Side-chain changes in a minibinder against a hemerythrin-like protein

The target is a hemerythrin-like domain-containing protein from Candidatus Jettenia, or possibly one domain of it: MDIYQLLKKDHSKVKDLFKKIKGKTKTAQEPQEDFFSEIEKELHMHMEGEEKLFYPALEQDETMREDILKSYEEHHVVKRIIEDMGKISRDDEKWAAKLIVLKEIVTHHIKEEESGLFKKARKVLNKEQAQEMCNRFEEEKKNVYQMA

The starting binder has 69 residues: SLKDFLLSIAKNFDDKMAFATAVFKVLDEDNFTKEEKEILKKAYEKQKKKGLASPELLKVFEDTIKKNS

The two are predicted to dock like this:
């Protein structure tokens, strides 16, 4: 498995979690599972691994610099939204509104990575580098999860 | 200022990321000036015409503008 397959797997998991949380706002019943906390954990692990391993390896290439700077800025916006949501009640209308904004930004970010950034990255990382990065990324996610 | 922010991103209101960021920024605003309302209305119409933003996001934006009108 290479880094691109791993990142796409993370992206699919986050998108599926957003689908599950969508039904909660209509039924008014509080389920035992907390899909938003799972989204928060998955995004934190994913973004941490990208910022520590994937993006630094790519940003040294001049052709990737602008794409990577944009990716860091998008991560910053995601983190700001999650932080603001943590300061308000989940019963607040603004929480639900911010969740919709979060979903829109995250799904756009995922689409841009899968439709363009990964294609450029394959020209920068060879096959062996992409496989080794997958192993390091899984280890980094494990460390982040244990500390959460 | 909010006006200066909205003007700085207005050229990109047909870009989904810029629009979603604008929605995030205005969600906590209590009041808009007449000029700010016009900028926000143009942003809404551009996104609705382009069909880029989800119906859910467009509704959030519309409700925010109406609440502060």

The site is helical. Its hydrophobic middle includes target Val77, Ile81, Ala97, Ile100, Val101 and Ile105, bordered by charged and polar residues such as Lys22, Glu74, Asp84, Lys94, Lys98, Glu104 and His108. The binder covers it mainly with helices 2 and 4.

All structures and outcomes here are computed, so each shift in binding is a prediction rather than a measurement. Every variant is made from, and compared with, the baseline, meaning the best design so far.

1. The variant combines Phe24→Leu, Leu27→Asp and Leu57→Phe. In helix 2, Phe24 lies against target Ile81, Asp84 and Lys98, and Leu27 against target Ala97 and Lys98. In helix 4, Leu57 meets target Ile100, Val101 and Glu104. Predicted binding is far weaker, and the changes are dropped. No reliable complex emerges. Burying a carboxylate at position 27 may be costly, but either change in hydrophobic shape could also be responsible.

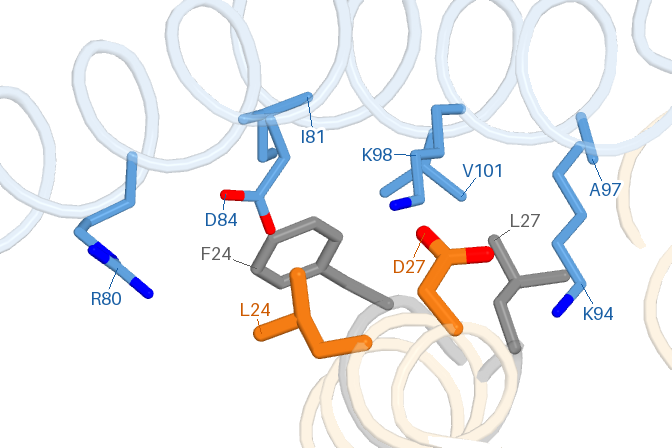
Phe24→Leu and Leu27→Asp overlaid on the baseline pose near target Ile81, Ala97 and Lys98, with old side chains gray, new ones orange and target residues blue. Throughout, dashed lines are the polar contacts of just the one model drawn; the text goes by what most predictions agree on, which may be fewer bonds.

2. Thr21→Ile and Val23→Leu in helix 2 accompany Leu52→Asp in a loop. Thr21 grazes target Val77 and Ile105, Val23 rests on target Val101, and Leu52 just reaches target Glu104. The modelled interaction gets stronger, and this becomes the baseline. Ile21 now sits firmly against target Val77, while Leu23 and Asp52 keep their predecessors' contacts. Binder Met17 gains target His109, and binder Phe24 loses target Lys98. Better hydrophobic coverage is a plausible cause, although no single change is isolated.

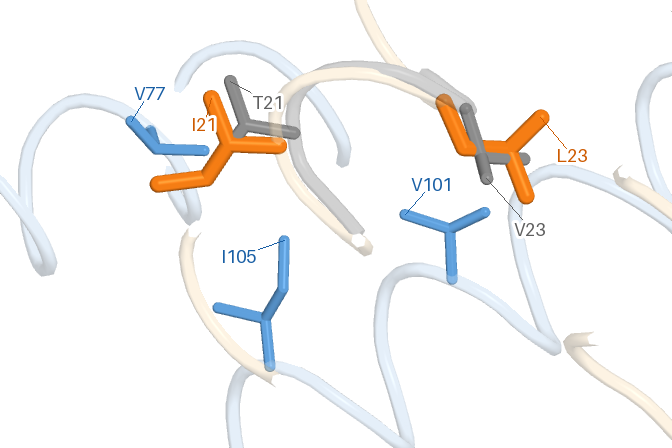
Thr21→Ile and Val23→Leu with target Val77, Val101 and Ile105.

3. Asp28→Ala removes a helix 2 carboxylate that forms salt bridges with target Lys94 and Lys98 but lies near the negative target Asp84. Predicted binding is about the same, so the baseline stands. Alanine only brushes target Asp84 and Lys98. Among other shifts, binder Phe13 reaches target Glu73 and Glu74, and binder Asp14 hydrogen-bonds to target His108. The aspartate's attraction and repulsion may roughly cancel.

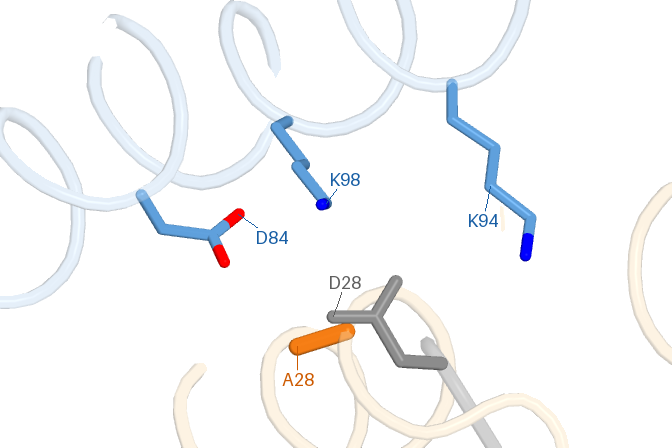
Asp28→Ala with target Asp84, Lys94 and Lys98.

4. Lys67→Arg alters a helix 4 residue that has no persistent target contact. The modelled interaction is essentially unchanged, and lysine stays. Arginine keeps the positive charge and comes near the similarly charged target Lys94, apparently adding nothing useful.

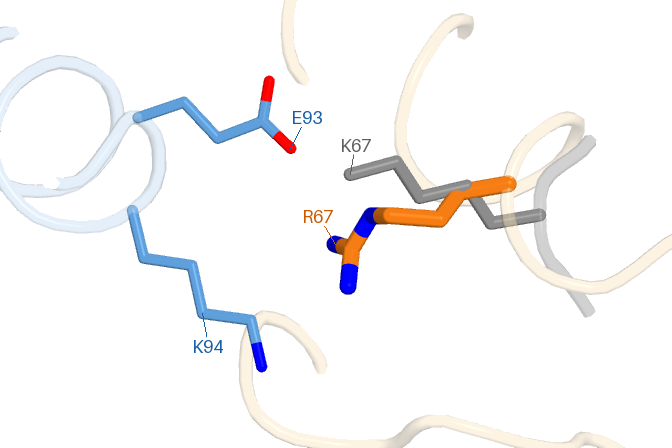
Lys67→Arg with target Glu93 and Lys94.

5. Asp28→Asn comes with Lys37→Ile and Val60→Ala. Asp28 sits among target Asp84, Lys94 and Lys98, Lys37 in helix 3 has no regular target partner, and Val60 in helix 4 touches target Ala97 and Ile100. The result is a predicted gain, and all three are carried forward. Asn28 hydrogen-bonds to target Asp84 and Lys98, and the backbone of binder Leu27 to target Lys94. Ile37 stays off the interface, while Ala60 only skims target Ile100. A neutral amide can both donate and accept hydrogen bonds, which probably suits this patch of mixed charge, but the other changes may contribute.

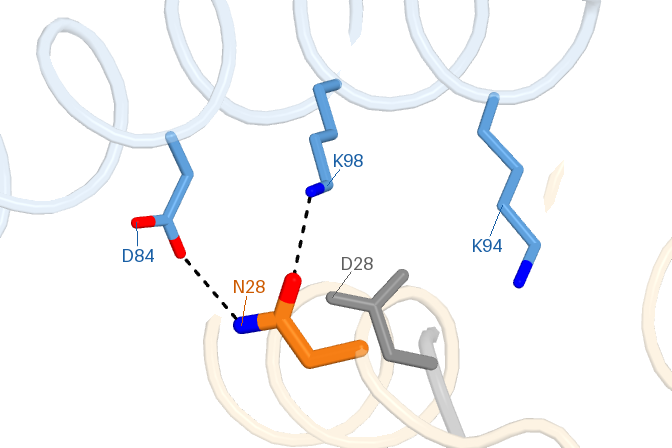
Asp28→Asn with target Asp84, Lys94 and Lys98.

6. Phe24→Pro replaces the ring that, in this baseline, contacts target Arg80, Ile81, Asp84 and Lys98. A large predicted loss follows, and phenylalanine is kept. Proline touches target Ile81 and Val101, while binder Ala20, Leu27 and Asn28 lose contacts with target Ile105, Lys98 and Asp84, respectively. Proline offers less surface and lacks a backbone NH, so it probably also distorts helix 2.

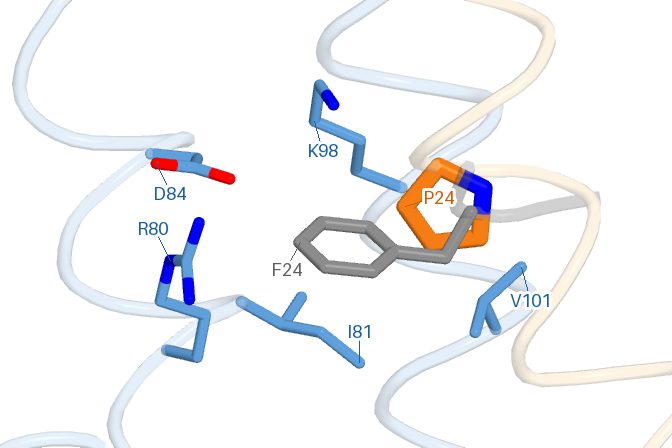
Phe24→Pro with target Arg80, Ile81, Asp84, Lys98 and Val101.

7. Glu56→Leu changes a helix 4 residue that leans on target Ile100 and forms salt bridges with target Lys22 and Lys103. The modelled interaction gets much weaker, and glutamate stays. The binder can no longer be placed with confidence. Leucine cannot pair with lysine, which suggests that the charge here helps anchor helix 4.

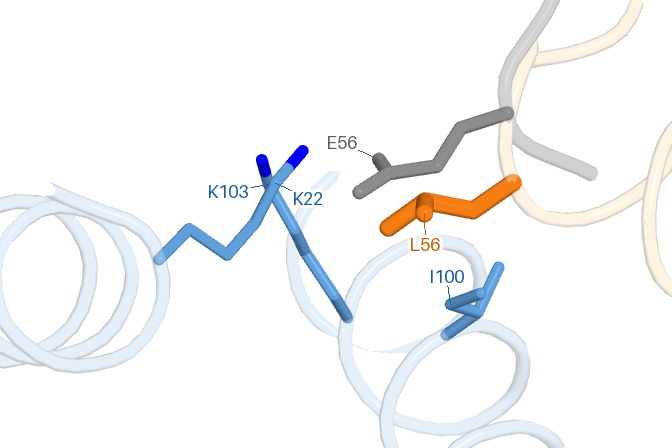
Glu56→Leu overlaid on the baseline pose near target Lys22, Ile100 and Lys103.

8. Lys16→Tyr replaces a helix 2 residue that forms a salt bridge with target Glu104 and lies along target His108. Predicted binding holds about level, and the change is not kept. Tyrosine hydrogen-bonds to the same glutamate and still meets the histidine, so it may simply substitute for lysine. Binder Phe13 gains target Glu73 and Glu74, while binder Ser54 loses its backbone bond to target Glu104.

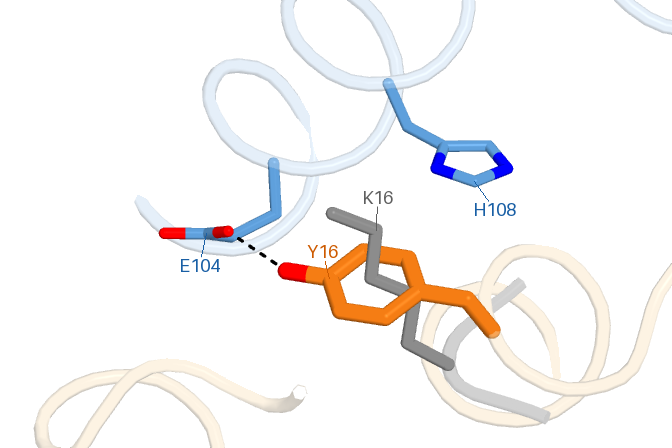
Lys16→Tyr with target Glu104 and His108.

9. Lys16→Arg, Asn28→Lys and Glu29→Pro are made together. Lys16 engages target Glu104 and His108, Asn28 bonds to target Asp84 and Lys98, and the loop residue Glu29 grazes target Lys94. Predicted binding is far weaker, leaving the baseline in place. With no dependable pose, the cause is uncertain. Lys28 might be repelled by the target's lysines, or Pro29 might strain the turn after helix 2.

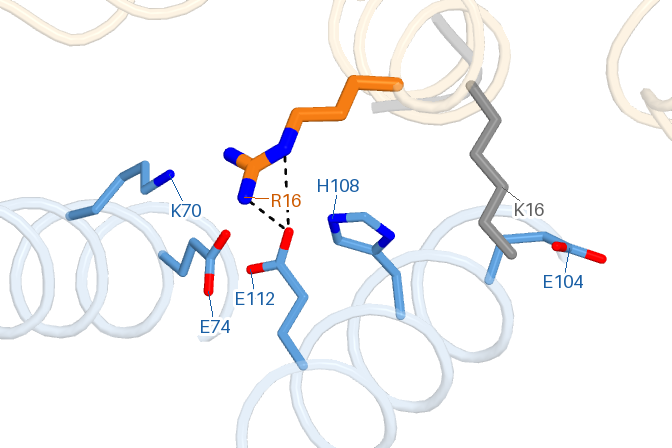
Lys16→Arg with target Glu74, Glu104 and His108.

10. Leu2→Phe enlarges a helix 1 residue with no lasting target contact. Predicted binding is stronger, and the variant becomes the baseline. Phe2 also stays off the target, but binder Phe13 settles against target Glu73 and Glu74, and binder Asp14 approaches the like-charged Glu74. An effect on the binder's own packing is possible. The contacts alone do not explain the gain, since Phe13 does the same in variants 3 and 8.

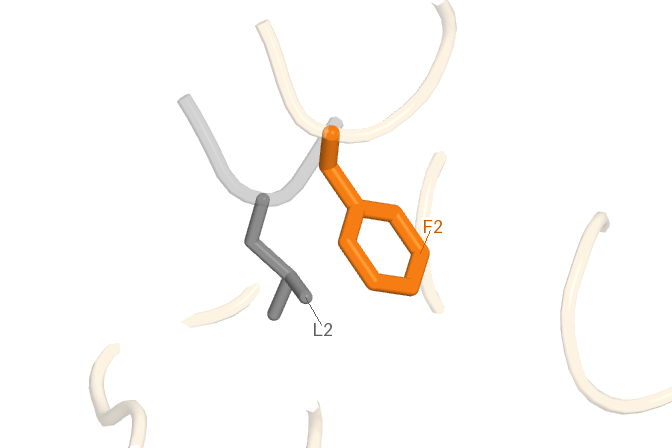
Leu2→Phe, with no target residue near enough to be drawn.

11. Met17→Ala, Ala20→Asp and Phe24→Met all fall in helix 2. Met17 touches target Glu74, Ile105 and His108, Ala20 faces the same isoleucine, and Phe24 covers target Ile81, Asp84 and Lys98. There is a large predicted loss, and none is retained. No convincing bound arrangement is found. Likely causes are the reduced hydrophobic surface and a charge pressed against target Ile105, but their effects cannot be separated.

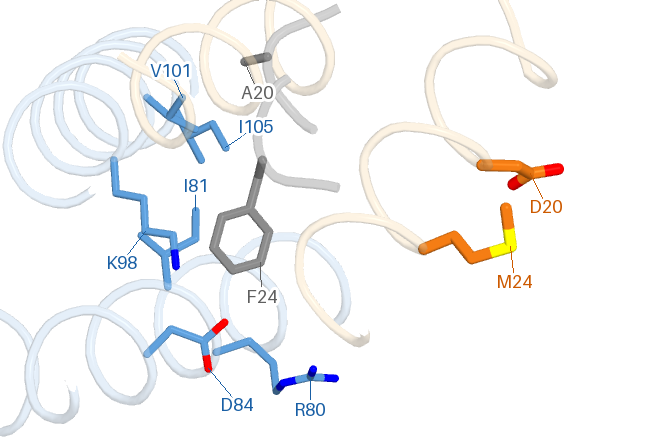
Phe24→Met and Ala20→Asp overlaid on the baseline pose near target Ile81, Val101 and Ile105.

12. Leu23→Ala joins two reversions, Asn28→Asp and Ile37→Lys. Leu23 rests on target Val101, Asn28 bonds to target Asp84 and Lys98, and Ile37 is off the interface. The modelled interaction gets much weaker, so the baseline remains. Ala23 scarcely reaches target Val101. Asp28 pairs with target Lys98 but again lies near target Asp84, and binder Leu27 loses its backbone bond to target Lys94. Thinner packing and renewed repulsion may both contribute.

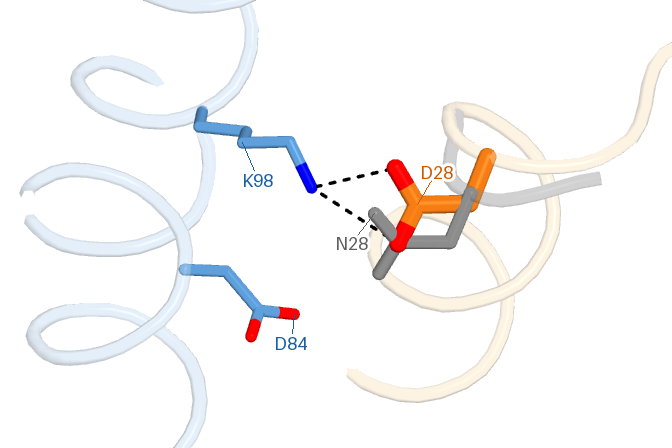
Asn28→Asp with target Asp84 and Lys98.

13. The changes are Asp14→Tyr, Met17→His and Leu57→Val. The loop residue Asp14 hydrogen-bonds to target His108, Met17 spans target Glu74, Ile105 and His108, and Leu57 meets target Ile100, Val101 and Glu104. Predicted binding is much weaker, and the variant is set aside. Its pose is too uncertain to assign contacts. A more polar histidine and a shorter valine may fit the hydrophobic middle poorly, and losing the aspartate could also matter.

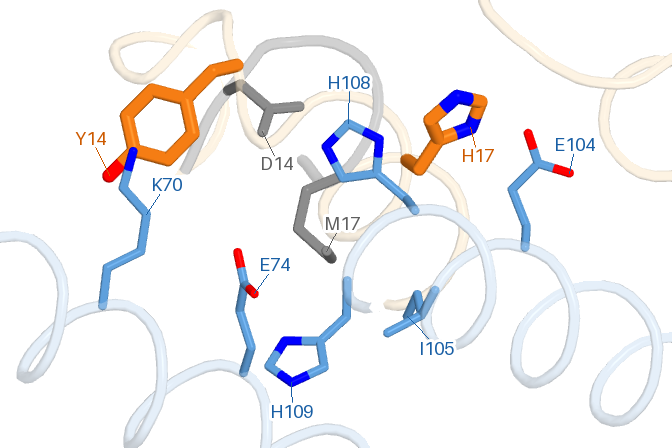
Met17→His and Asp14→Tyr overlaid on the baseline pose near target Glu74, Ile105 and His108.

14. Leu27→Phe is combined with Ala53→Val and Ala60→Gly. Leu27 contacts target Lys94, Ala97 and Lys98, while the loop residue Ala53 lightly touches target Glu104 and Ala60 skims target Ile100. The predicted loss is large, and the changes are discarded. No trustworthy pose results. The bulkier side chains may crowd the interface, or glycine may loosen helix 4.

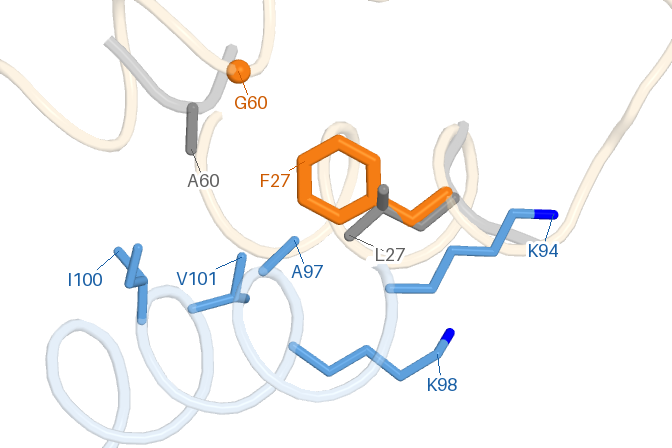
Leu27→Phe and Ala60→Gly with target Lys94, Ala97, Lys98 and Ile100.

15. Asp14→Gln lengthens and neutralizes the loop residue that lies against target His108 and hydrogen-bonds to it, close to the negative target Glu74. The modelled interaction gets far weaker, and aspartate stays. Glutamine finds no stable partner. Binder Phe13 loses target Glu73 and binder Ser54 its backbone bond to target Glu104, though binder Phe24 gains target Arg80. The histidine contact appears to be worth more than relief from the nearby like charge.

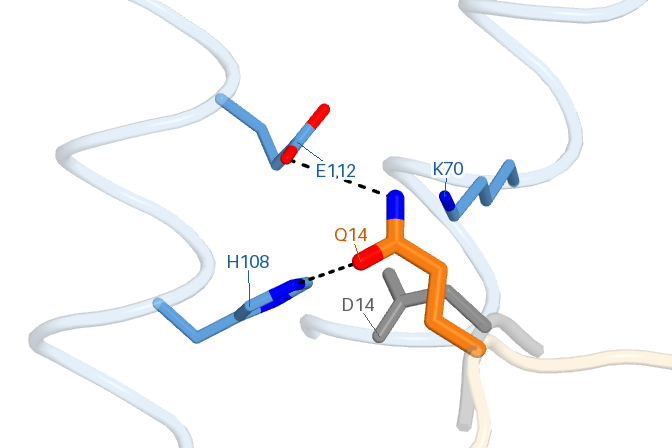
Asp14→Gln with target Lys70, His108 and Glu112.

16. This variant carries Leu27→Phe, Asn28→Tyr and Glu56→Lys. Leu27 and Asn28 together engage target Asp84, Lys94, Ala97 and Lys98, while Glu56 pairs with target Lys22 and touches target Ile100. Predicted binding is far weaker, and the baseline is retained. The binder has no well-defined placement. Charge reversal at position 56 is a likely factor, consistent with variant 7, although the new rings could also clash.

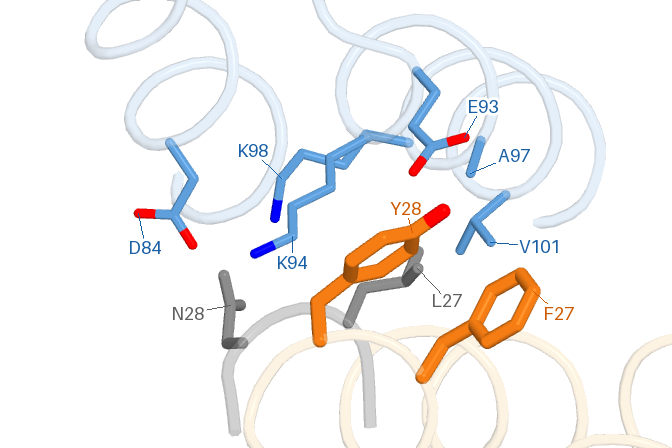
Leu27→Phe and Asn28→Tyr with target Asp84, Lys94, Ala97 and Lys98.

17. Leu23→Tyr, Phe24→Pro and Ala53→Thr come together. Leu23 meets target Val101, Phe24 covers target Ile81, Asp84 and Lys98, and Ala53 brushes target Glu104. The outcome is a large predicted loss, and nothing is carried forward. New contacts cannot be read reliably. Variant 6 suggests that proline could be enough, so little is learned about the other changes.

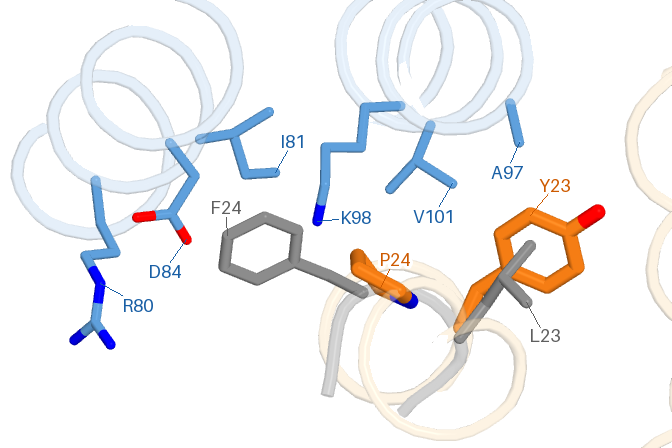
Phe24→Pro and Leu23→Tyr with target Ile81, Asp84, Lys98 and Val101.

18. Phe24→Tyr accompanies Asp30→Asn and Leu57→Lys. Phe24 lies on target Ile81, Asp84 and Lys98, the loop residue Asp30 just reaches target Lys94, and Leu57 contacts target Ile100, Val101 and Glu104. The modelled interaction gets much weaker, and the baseline stands. No credible complex forms. Burying a lysine charge or a tyrosine hydroxyl against hydrophobic residues may cost too much in lost hydration.

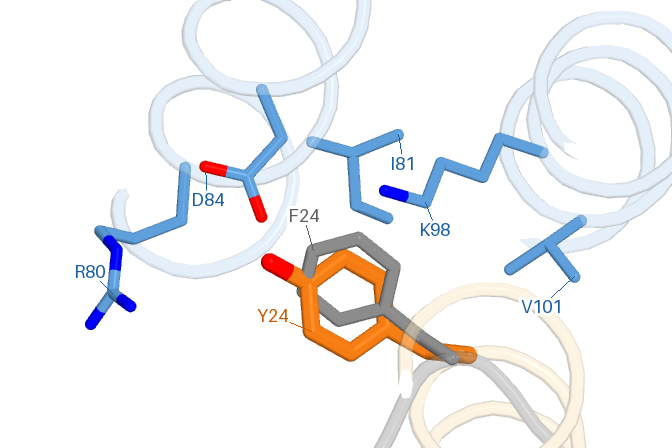
Phe24→Tyr overlaid on the baseline pose near target Ile81, Asp84 and Lys98.

The best design is variant 10, which carries Leu2→Phe, Thr21→Ile, Val23→Leu, Asp28→Asn, Lys37→Ile, Leu52→Asp and Val60→Ala. Its predicted binding is far stronger than that of the starting binder, and its interface is modelled with confidence.

Its sequence is: SFKDFLLSIAKNFDDKMAFAIALFKVLNEDNFTKEEIEILKKAYEKQKKKGDASPELLKAFEDTIKKNS

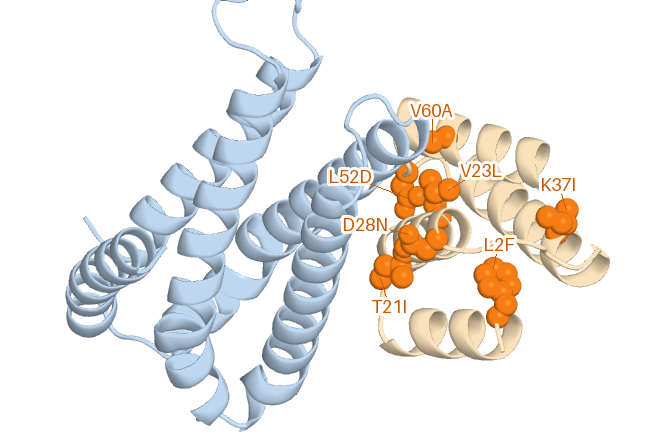
The whole final complex, with the target pale blue, the binder pale orange and side chains that differ from the start as orange spheres.

Against this target, the predictions favor a hydrophobic face on an unbroken helix 2. Binder Met17 and the small Ala20 cover target Ile105, while binder Ile21, Leu23, Phe24 and Leu27 meet target Val77, Val101, Ile81 and Ala97, respectively. Binder Leu57 extends this face over target Ile100 and Val101. Most of these positions change only in combination, so the pattern is better supported than any one choice.

Around the rim, the predictions favor matched polar groups: binder Asp14 for target His108, binder Glu56 for target Lys22, and probably a neutral Asn28 between target Asp84 and Lys98. Binder Lys16 and Ser54 hold target Glu104, and binder Lys67 pairs with target Glu93, although tyrosine at 16 and arginine at 67 are about neutral where tried. The clearest things to avoid are proline at 24 and loss of the carboxylate at 14 or 56. Charges or smaller side chains on the central hydrophobic face also appear to be disfavored.